Biochemist: The target is an acyl-CoA thioesterase from Alphaproteobacteria, possibly just one domain of it: MNNVVHYKLFDTAINSWLIEAGLLDPLNGSVIGLVVETGCRYHAEAAFPDRITAGIAVERLGGSSVTYEIGLYRNDAQTAFADGRFVHVYVDKASRRPVALPGPWREKLAEICQ

The starting antibody Fv, numbered sequentially along each chain, is: VH: QVQLQQSGAELVKPGASVKLSCKASGYTFTFYEIYWVKQRPGQGLEWIGEIHPFVGGANFNEKFKSKATLTVDKSSSTAYMQLSSLTSEDSAVYYCTRQGKKTYWGQGTLVTVSA VL: DIQMTQSPASLSVSVGETVTITCRASENIAIFLAWYQQKQGKSPQLLVYATNKLADGVPSRFSGSGSGTQYSLKINSLQSEDFGSYYCQHTYEFPFTFGGGTKLEIK

The two are predicted to dock like this:
Amino acid sequence: MNNVVHYKLFDTAINSWLIEAGLLDPLNGSVIGLVVETGCRYHAEAAFPDRITAGIAVERLGGSSVTYEIGLYRNDAQTAFADGRFVHVYVDKASRRPVALPGPWREKLAEICQ
Amino acid sequence: QVQLQQSGAELVKPGASVKLSCKASGYTFTFYEIYWVKQRPGQGLEWIGEIHPFVGGANFNEKFKSKATLTVDKSSSTAYMQLSSLTSEDSAVYYCTRQGKKTYWGQGTLVTVSA
Amino acid sequence: DIQMTQSPASLSVSVGETVTITCRASENIAIFLAWYQQKQGKSPQLLVYATNKLADGVPSRFSGSGSGTQYSLKINSLQSEDFGSYYCQHTYEFPFTFGGGTKLEIK
């Protein structure tokens, strides 16, 4: 599995969690997350047809930014074969200015803070 | 080692403007917001606002929205705060800070507004 | 804006005593409360984040507690290096306001 596929999985995990948490709905239409940083470390290989799952956590909760950590696991493994670090800045879609994360957003993200 | 190095003390006249700098080193400048904090002599701390270096946009405490302008220069990893239309109420130490689990503060810049 | 009311404004205590400083938020701020120490002529330094988590290098005689709108910083067996000013700050929503401060003085 190459680096482009890993980053796609990381991005999908973050967005899926935000949708399931209801955070995208309160900010729909006007707020988007810009990727400031992506990084990935490989500990072992994964290949088709391995089953891939993701674990997501928040390393840092800033005023307008969030740092996510994501672990990727193959099959039933208890150790991530890859982990990634993603820095997102949330901005107004039209102006591209940073937006303050609302308190309820912060509370929801705090549930997965490390 | 993470450092926030602020510019030196300023003595300015009422009505003038001043631009304070905060040079970051030891980390990737575009990953973290920079916050600015005011402390008048013998008084507490006031949060002025934030700037995120990646996008260059700022958010302000409403109290400071017309007083302060925040900018960054990514190439020099430096954040700036300009204070306009200075009055004696603006005489204070101004800090830049990067906050989180690990928190770093600049050494502060004293601004004195005197006729 | 969320107001932070910090008390007491000052305290005169002896080395070895136990001190408690409180902050009350005008609205719920959940876990988003930090404590800072500032010594005379120096920048503030983080003591506690997320209500009760000690920053790196902070002695275990410091502890934070609270929830909702009521928060406390406790210093057990006060040491001579603990004198200075203490501030709470919330990070729930902008502006991230500070409490008015507590000056801790030697008796």

Structural biologist: Everything said here about structures and binding is computed rather than measured.

Biochemist: The first step is light-chain F96E. What does the phenylalanine touch?

Structural biologist: It rests against target G63 from CDR-L3. Computed binding holds level, so the start remains the running best. The glutamate forms a salt bridge with target R106, which may just offset the lost packing and the cost of shedding water from a charge.

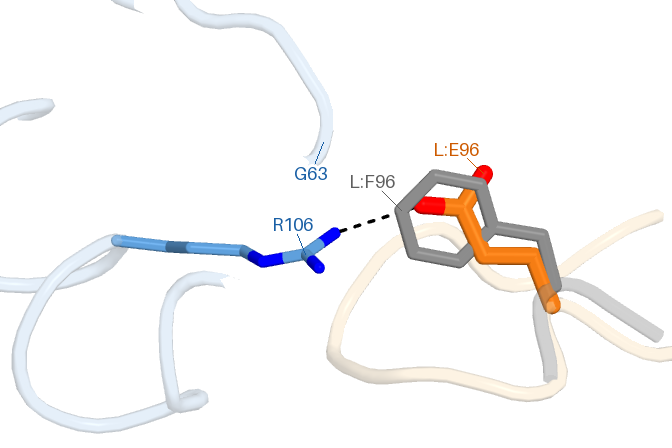
Light-chain F96E near target G63 and R106, with the old side chain gray, the new one orange and target residues blue. These views use one predicted model apiece and draw its polar contacts as dashes; the text follows the consensus of the predictions, so the two can differ.

Biochemist: What about heavy-chain E50V, in CDR-H2?

Structural biologist: The glutamate hydrogen-bonds to target S64. Computed binding goes down, and E50 stays. Valine makes no lasting contact, probably because it is too short and has no polar group to offer the serine.

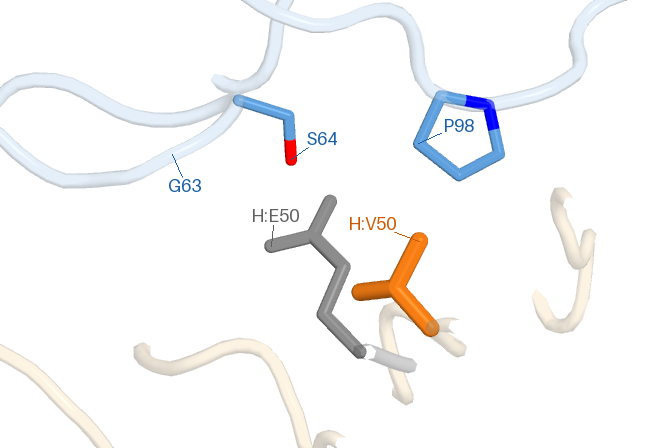
Heavy-chain E50V beside target G63, S64 and P98.

Biochemist: And heavy-chain F31Y, in CDR-H1?

Structural biologist: F31 lies against target V36 and E37. There is no real change in computed binding, so the substitution is dropped. Tyrosine keeps both contacts and hydrogen-bonds to E37, a bond that may be worth little more than those to water it replaces.

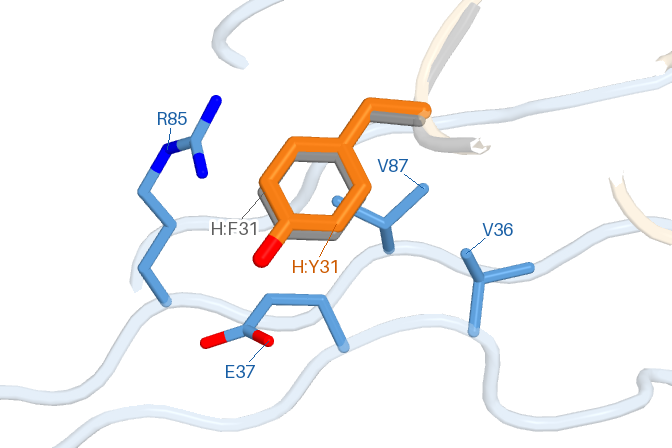
Heavy-chain F31Y with target V36, E37, R85 and V87.

Biochemist: What happens with heavy-chain H52L?

Structural biologist: This CDR-H2 histidine touches target V89. Computed binding goes up, making this the running best. Leucine reaches target S64 and P98 as well as V89, and heavy-chain N59 gains a hydrogen bond to S64. A nonpolar side chain likely suits the valine and proline better than a polar ring.

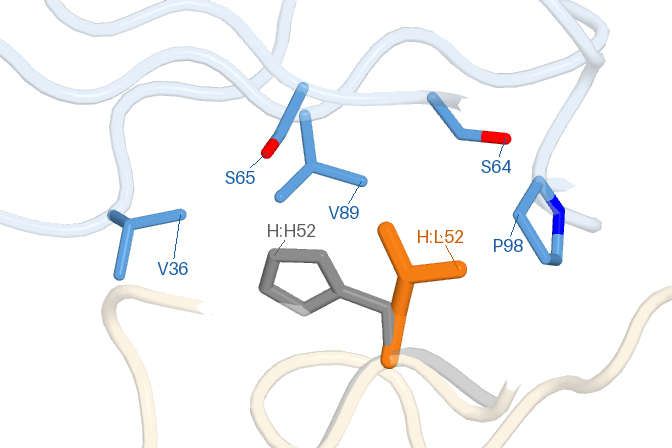
Heavy-chain H52L among target S64, V89 and P98.

Biochemist: With L52 in place, how does heavy-chain V55M + light-chain F96K fare?

Structural biologist: Heavy-chain V55 sits against target V89 and P98, and light-chain F96 against G63. Computed binding falls steeply, and both are discarded. No reliable bound arrangement emerges. Methionine might crowd its site, or lysine might repel target R106, but the effects cannot be separated.

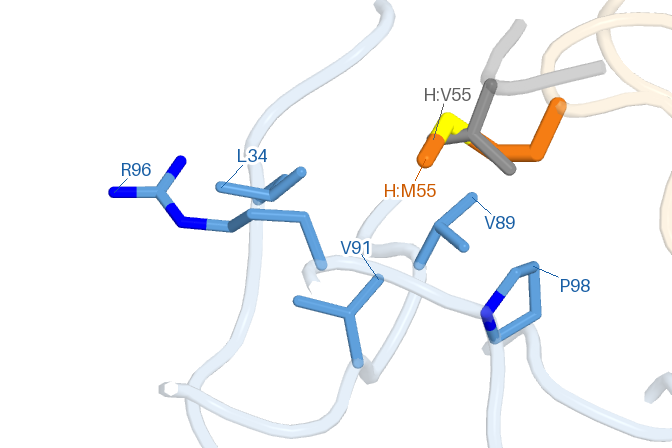
Heavy-chain V55M near target V89, V91 and P98.

Biochemist: Take heavy-chain E33D + E50S. What do those glutamates do?

Structural biologist: E33 forms a salt bridge with target R60, touches G62, and hydrogen-bonds to the backbone of G63, S64 and S65 and to the S65 side chain. E50 bonds to S64. Computed binding goes down sharply, so both glutamates stay. The complex cannot be modelled with confidence. Shorter side chains plausibly fall short of this loop, though either could be responsible.

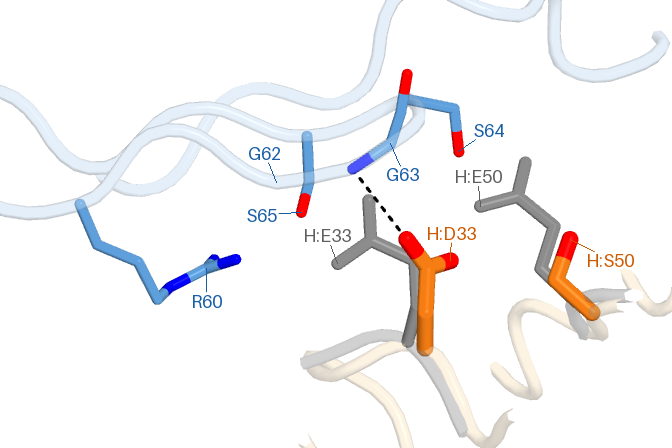
Heavy-chain E33D + E50S by target R60, G62, G63, S64 and S65.

Biochemist: How about heavy-chain Y35V + light-chain Y92V?

Structural biologist: Heavy-chain Y35 hydrogen-bonds to the target G63 backbone. Light-chain Y92 leans on target G103 and E107 and hydrogen-bonds to the latter. The pair brings a large drop in computed binding and is set aside. The placement of the antibody becomes uncertain, perhaps because valine has neither tyrosine's reach nor its hydroxyl. Each site's share is unknown.

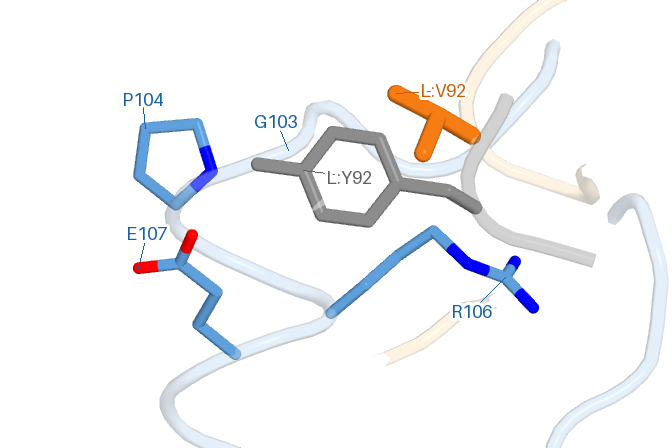
Light-chain Y92V near target G103, R106 and E107.

Biochemist: What does heavy-chain N59W do?

Structural biologist: It replaces the asparagine bonded to target S64. Down goes computed binding, and N59 is retained. Tryptophan finds no stable contact, while heavy-chain L52 loses S64 and other packing loosens, suggesting that the bulky ring disturbs the fit.

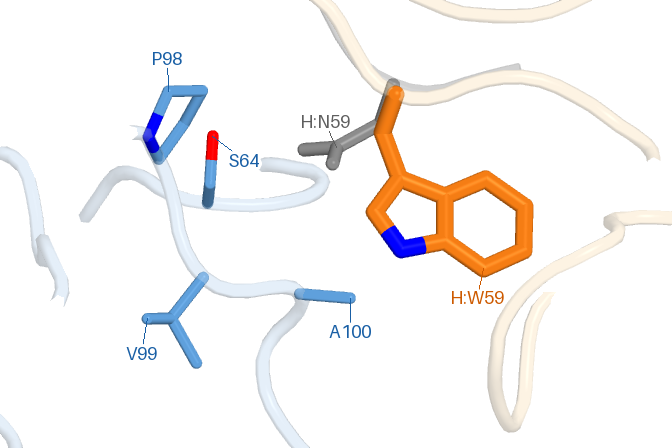
Heavy-chain N59W with target S64, P98, V99 and A100.

Biochemist: And heavy-chain V55S + A58W?

Structural biologist: V55 covers target V89 and P98, whereas A58 only grazes R97 and P98. Computed binding declines, leaving the running best as it is. Serine loses the valine's contacts, and heavy-chain N59 lets go of S64. The backbone of W58 bonds to target R97, but that apparently cannot cover the losses.

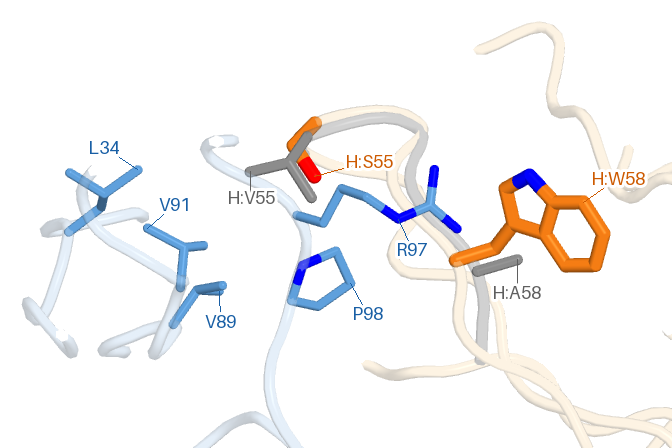
Heavy-chain V55S + A58W near target V89, R97 and P98.

Biochemist: What comes of light-chain F32Y, in CDR-L1?

Structural biologist: The phenylalanine nestles among target L61, R106, E107 and A110. Computed binding goes down a long way, so F32 stays. Tyrosine hydrogen-bonds to the backbone of R106 and A110 but loses E107. Accommodating the hydroxyl may displace the ring, though the contacts hardly explain so large a fall.

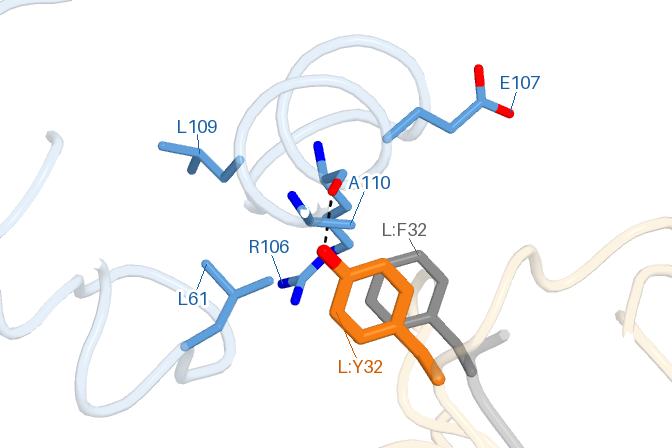
Light-chain F32Y among target L61, R106, E107 and A110.

Biochemist: And light-chain F32I + F96M?

Structural biologist: F32 has those same four partners, and F96 has target G63. This step lowers computed binding and is not kept. Isoleucine touches only R106, methionine merely brushes G63 and R106, and light-chain Y92 loses E107. Reduced packing is the likely cause, though neither substitution is isolated.

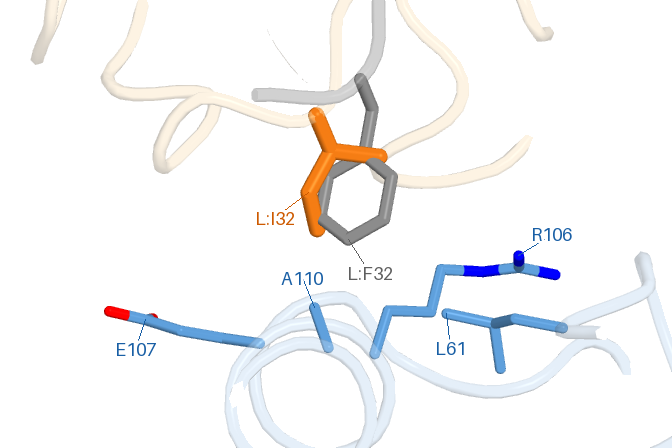
Light-chain F32I with target L61, R106, E107 and A110.

Biochemist: What does heavy-chain F31Y do now that L52 is present?

Structural biologist: Here F31 touches target V36, E37 and V87, and its backbone bonds to R60. Computed binding is again about the same, and the running best stands. Tyrosine reproduces those contacts, its hydroxyl apparently adding nothing.

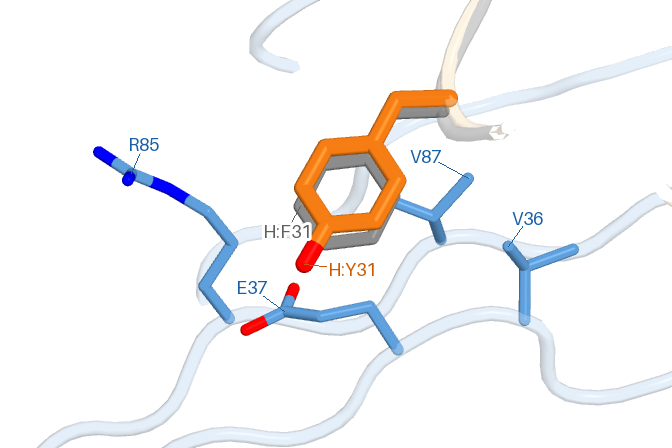
Heavy-chain F31Y beside target V36, E37, R85 and V87.

Biochemist: What about heavy-chain F31K?

Structural biologist: It removes that ring from target V36, E37 and V87. Computed binding barely moves, so lysine is not adopted. It loses V36 but keeps the other two and the backbone bond to R60, without a salt bridge to E37. The ring seems dispensable.

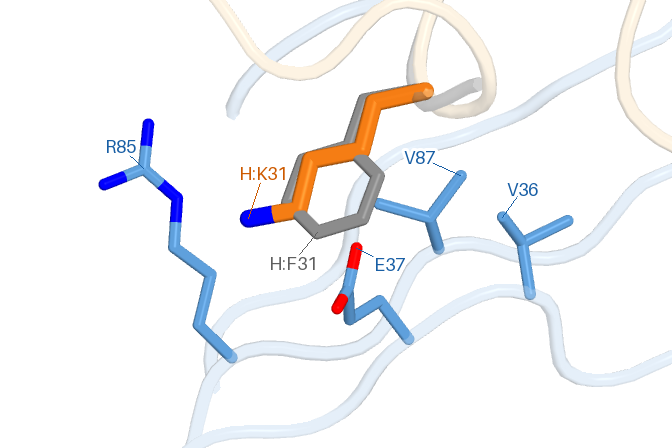
Heavy-chain F31K near target V36, E37 and V87.

Biochemist: How does light-chain Y92L turn out?

Structural biologist: The tyrosine contacts target G103 and E107, with a hydrogen bond to the glutamate. Computed binding goes down, and Y92 remains. Leucine keeps only G103. Losing E107 probably outweighs small gains elsewhere, such as light-chain I31 reaching target A110.

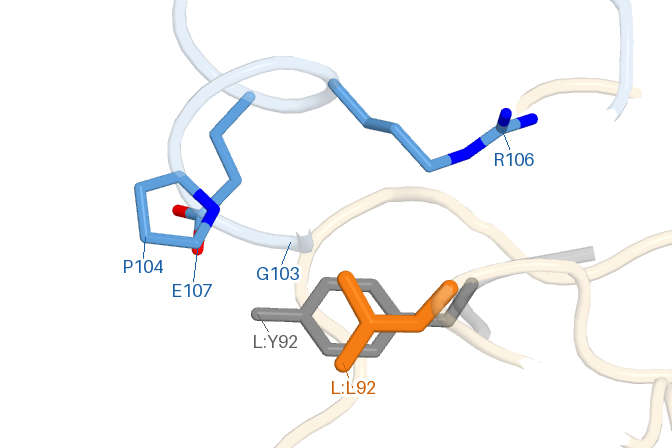
Light-chain Y92L beside target G103 and E107.

Biochemist: And heavy-chain F31S + light-chain F94L?

Structural biologist: Heavy-chain F31 meets target V36, E37, V87 and R60, while light-chain F94 lies on G63 and A100. Computed binding goes up, and the pair joins the running best. Serine hydrogen-bonds to E37 and retains V87 and R60, and leucine keeps A100. Heavy-chain Y32 now bonds to target R85, heavy-chain E50 touches G63, and the light-chain Y92 backbone bonds to R106. Smaller side chains may let their neighbours settle closer, but neither can be credited alone.

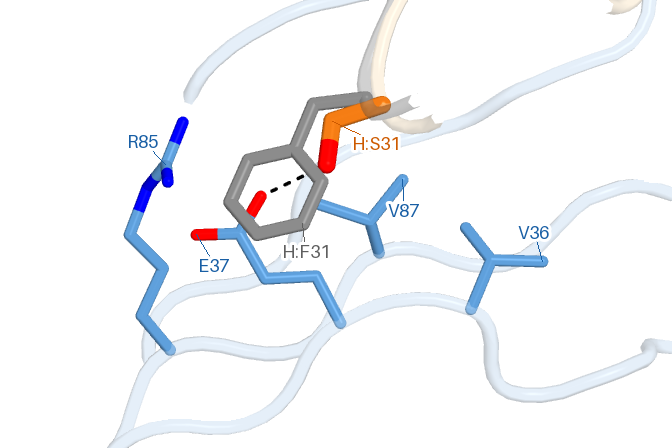
Heavy-chain F31S with target V36, E37, R85 and V87.

Biochemist: Which design is best overall?

Structural biologist: The one carrying heavy-chain F31S + H52L + light-chain F94L. Its interface is confidently predicted, and its computed binding is far above the start: VH: QVQLQQSGAELVKPGASVKLSCKASGYTFTSYEIYWVKQRPGQGLEWIGEILPFVGGANFNEKFKSKATLTVDKSSSTAYMQLSSLTSEDSAVYYCTRQGKKTYWGQGTLVTVSA VL: DIQMTQSPASLSVSVGETVTITCRASENIAIFLAWYQQKQGKSPQLLVYATNKLADGVPSRFSGSGSGTQYSLKINSLQSEDFGSYYCQHTYELPFTFGGGTKLEIK

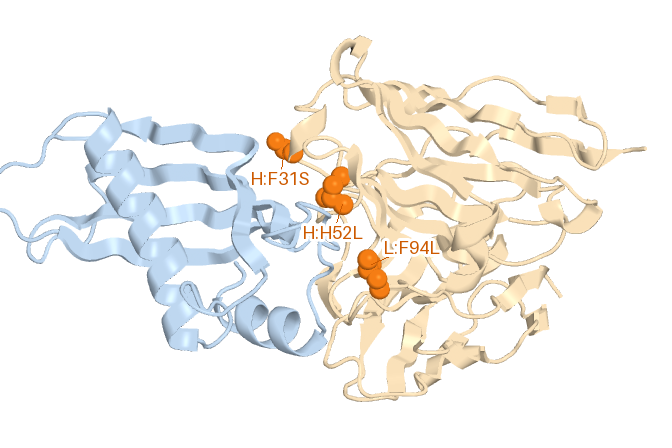
The whole final complex, with the target pale blue, the binder pale orange and side chains that differ from the start as orange spheres.

Biochemist: So what does this target want from a binder?

Structural biologist: The predictions favor polar partners for the target stretch from R60 to S65: heavy-chain E33, Y35, E50 and N59, although E33 and Y35 are only changed in pairs. Around target V89 and P98 they favor medium-sized nonpolar side chains, heavy-chain L52 and probably V55. The target helix bearing R106, E107 and A110 is best matched by phenylalanine at light-chain 32 and tyrosine at light-chain 92.

Heavy-chain 31 is permissive, and serine there is favored together with leucine at light-chain 94. Light-chain 96 tolerates glutamate without gain. The predictions argue against shortening the glutamates that hold the target loop, putting tryptophan at heavy-chain 59, adding a hydroxyl at light-chain 32, or giving up the contacts with target E107. A new hydrogen bond or salt bridge does not by itself raise computed binding.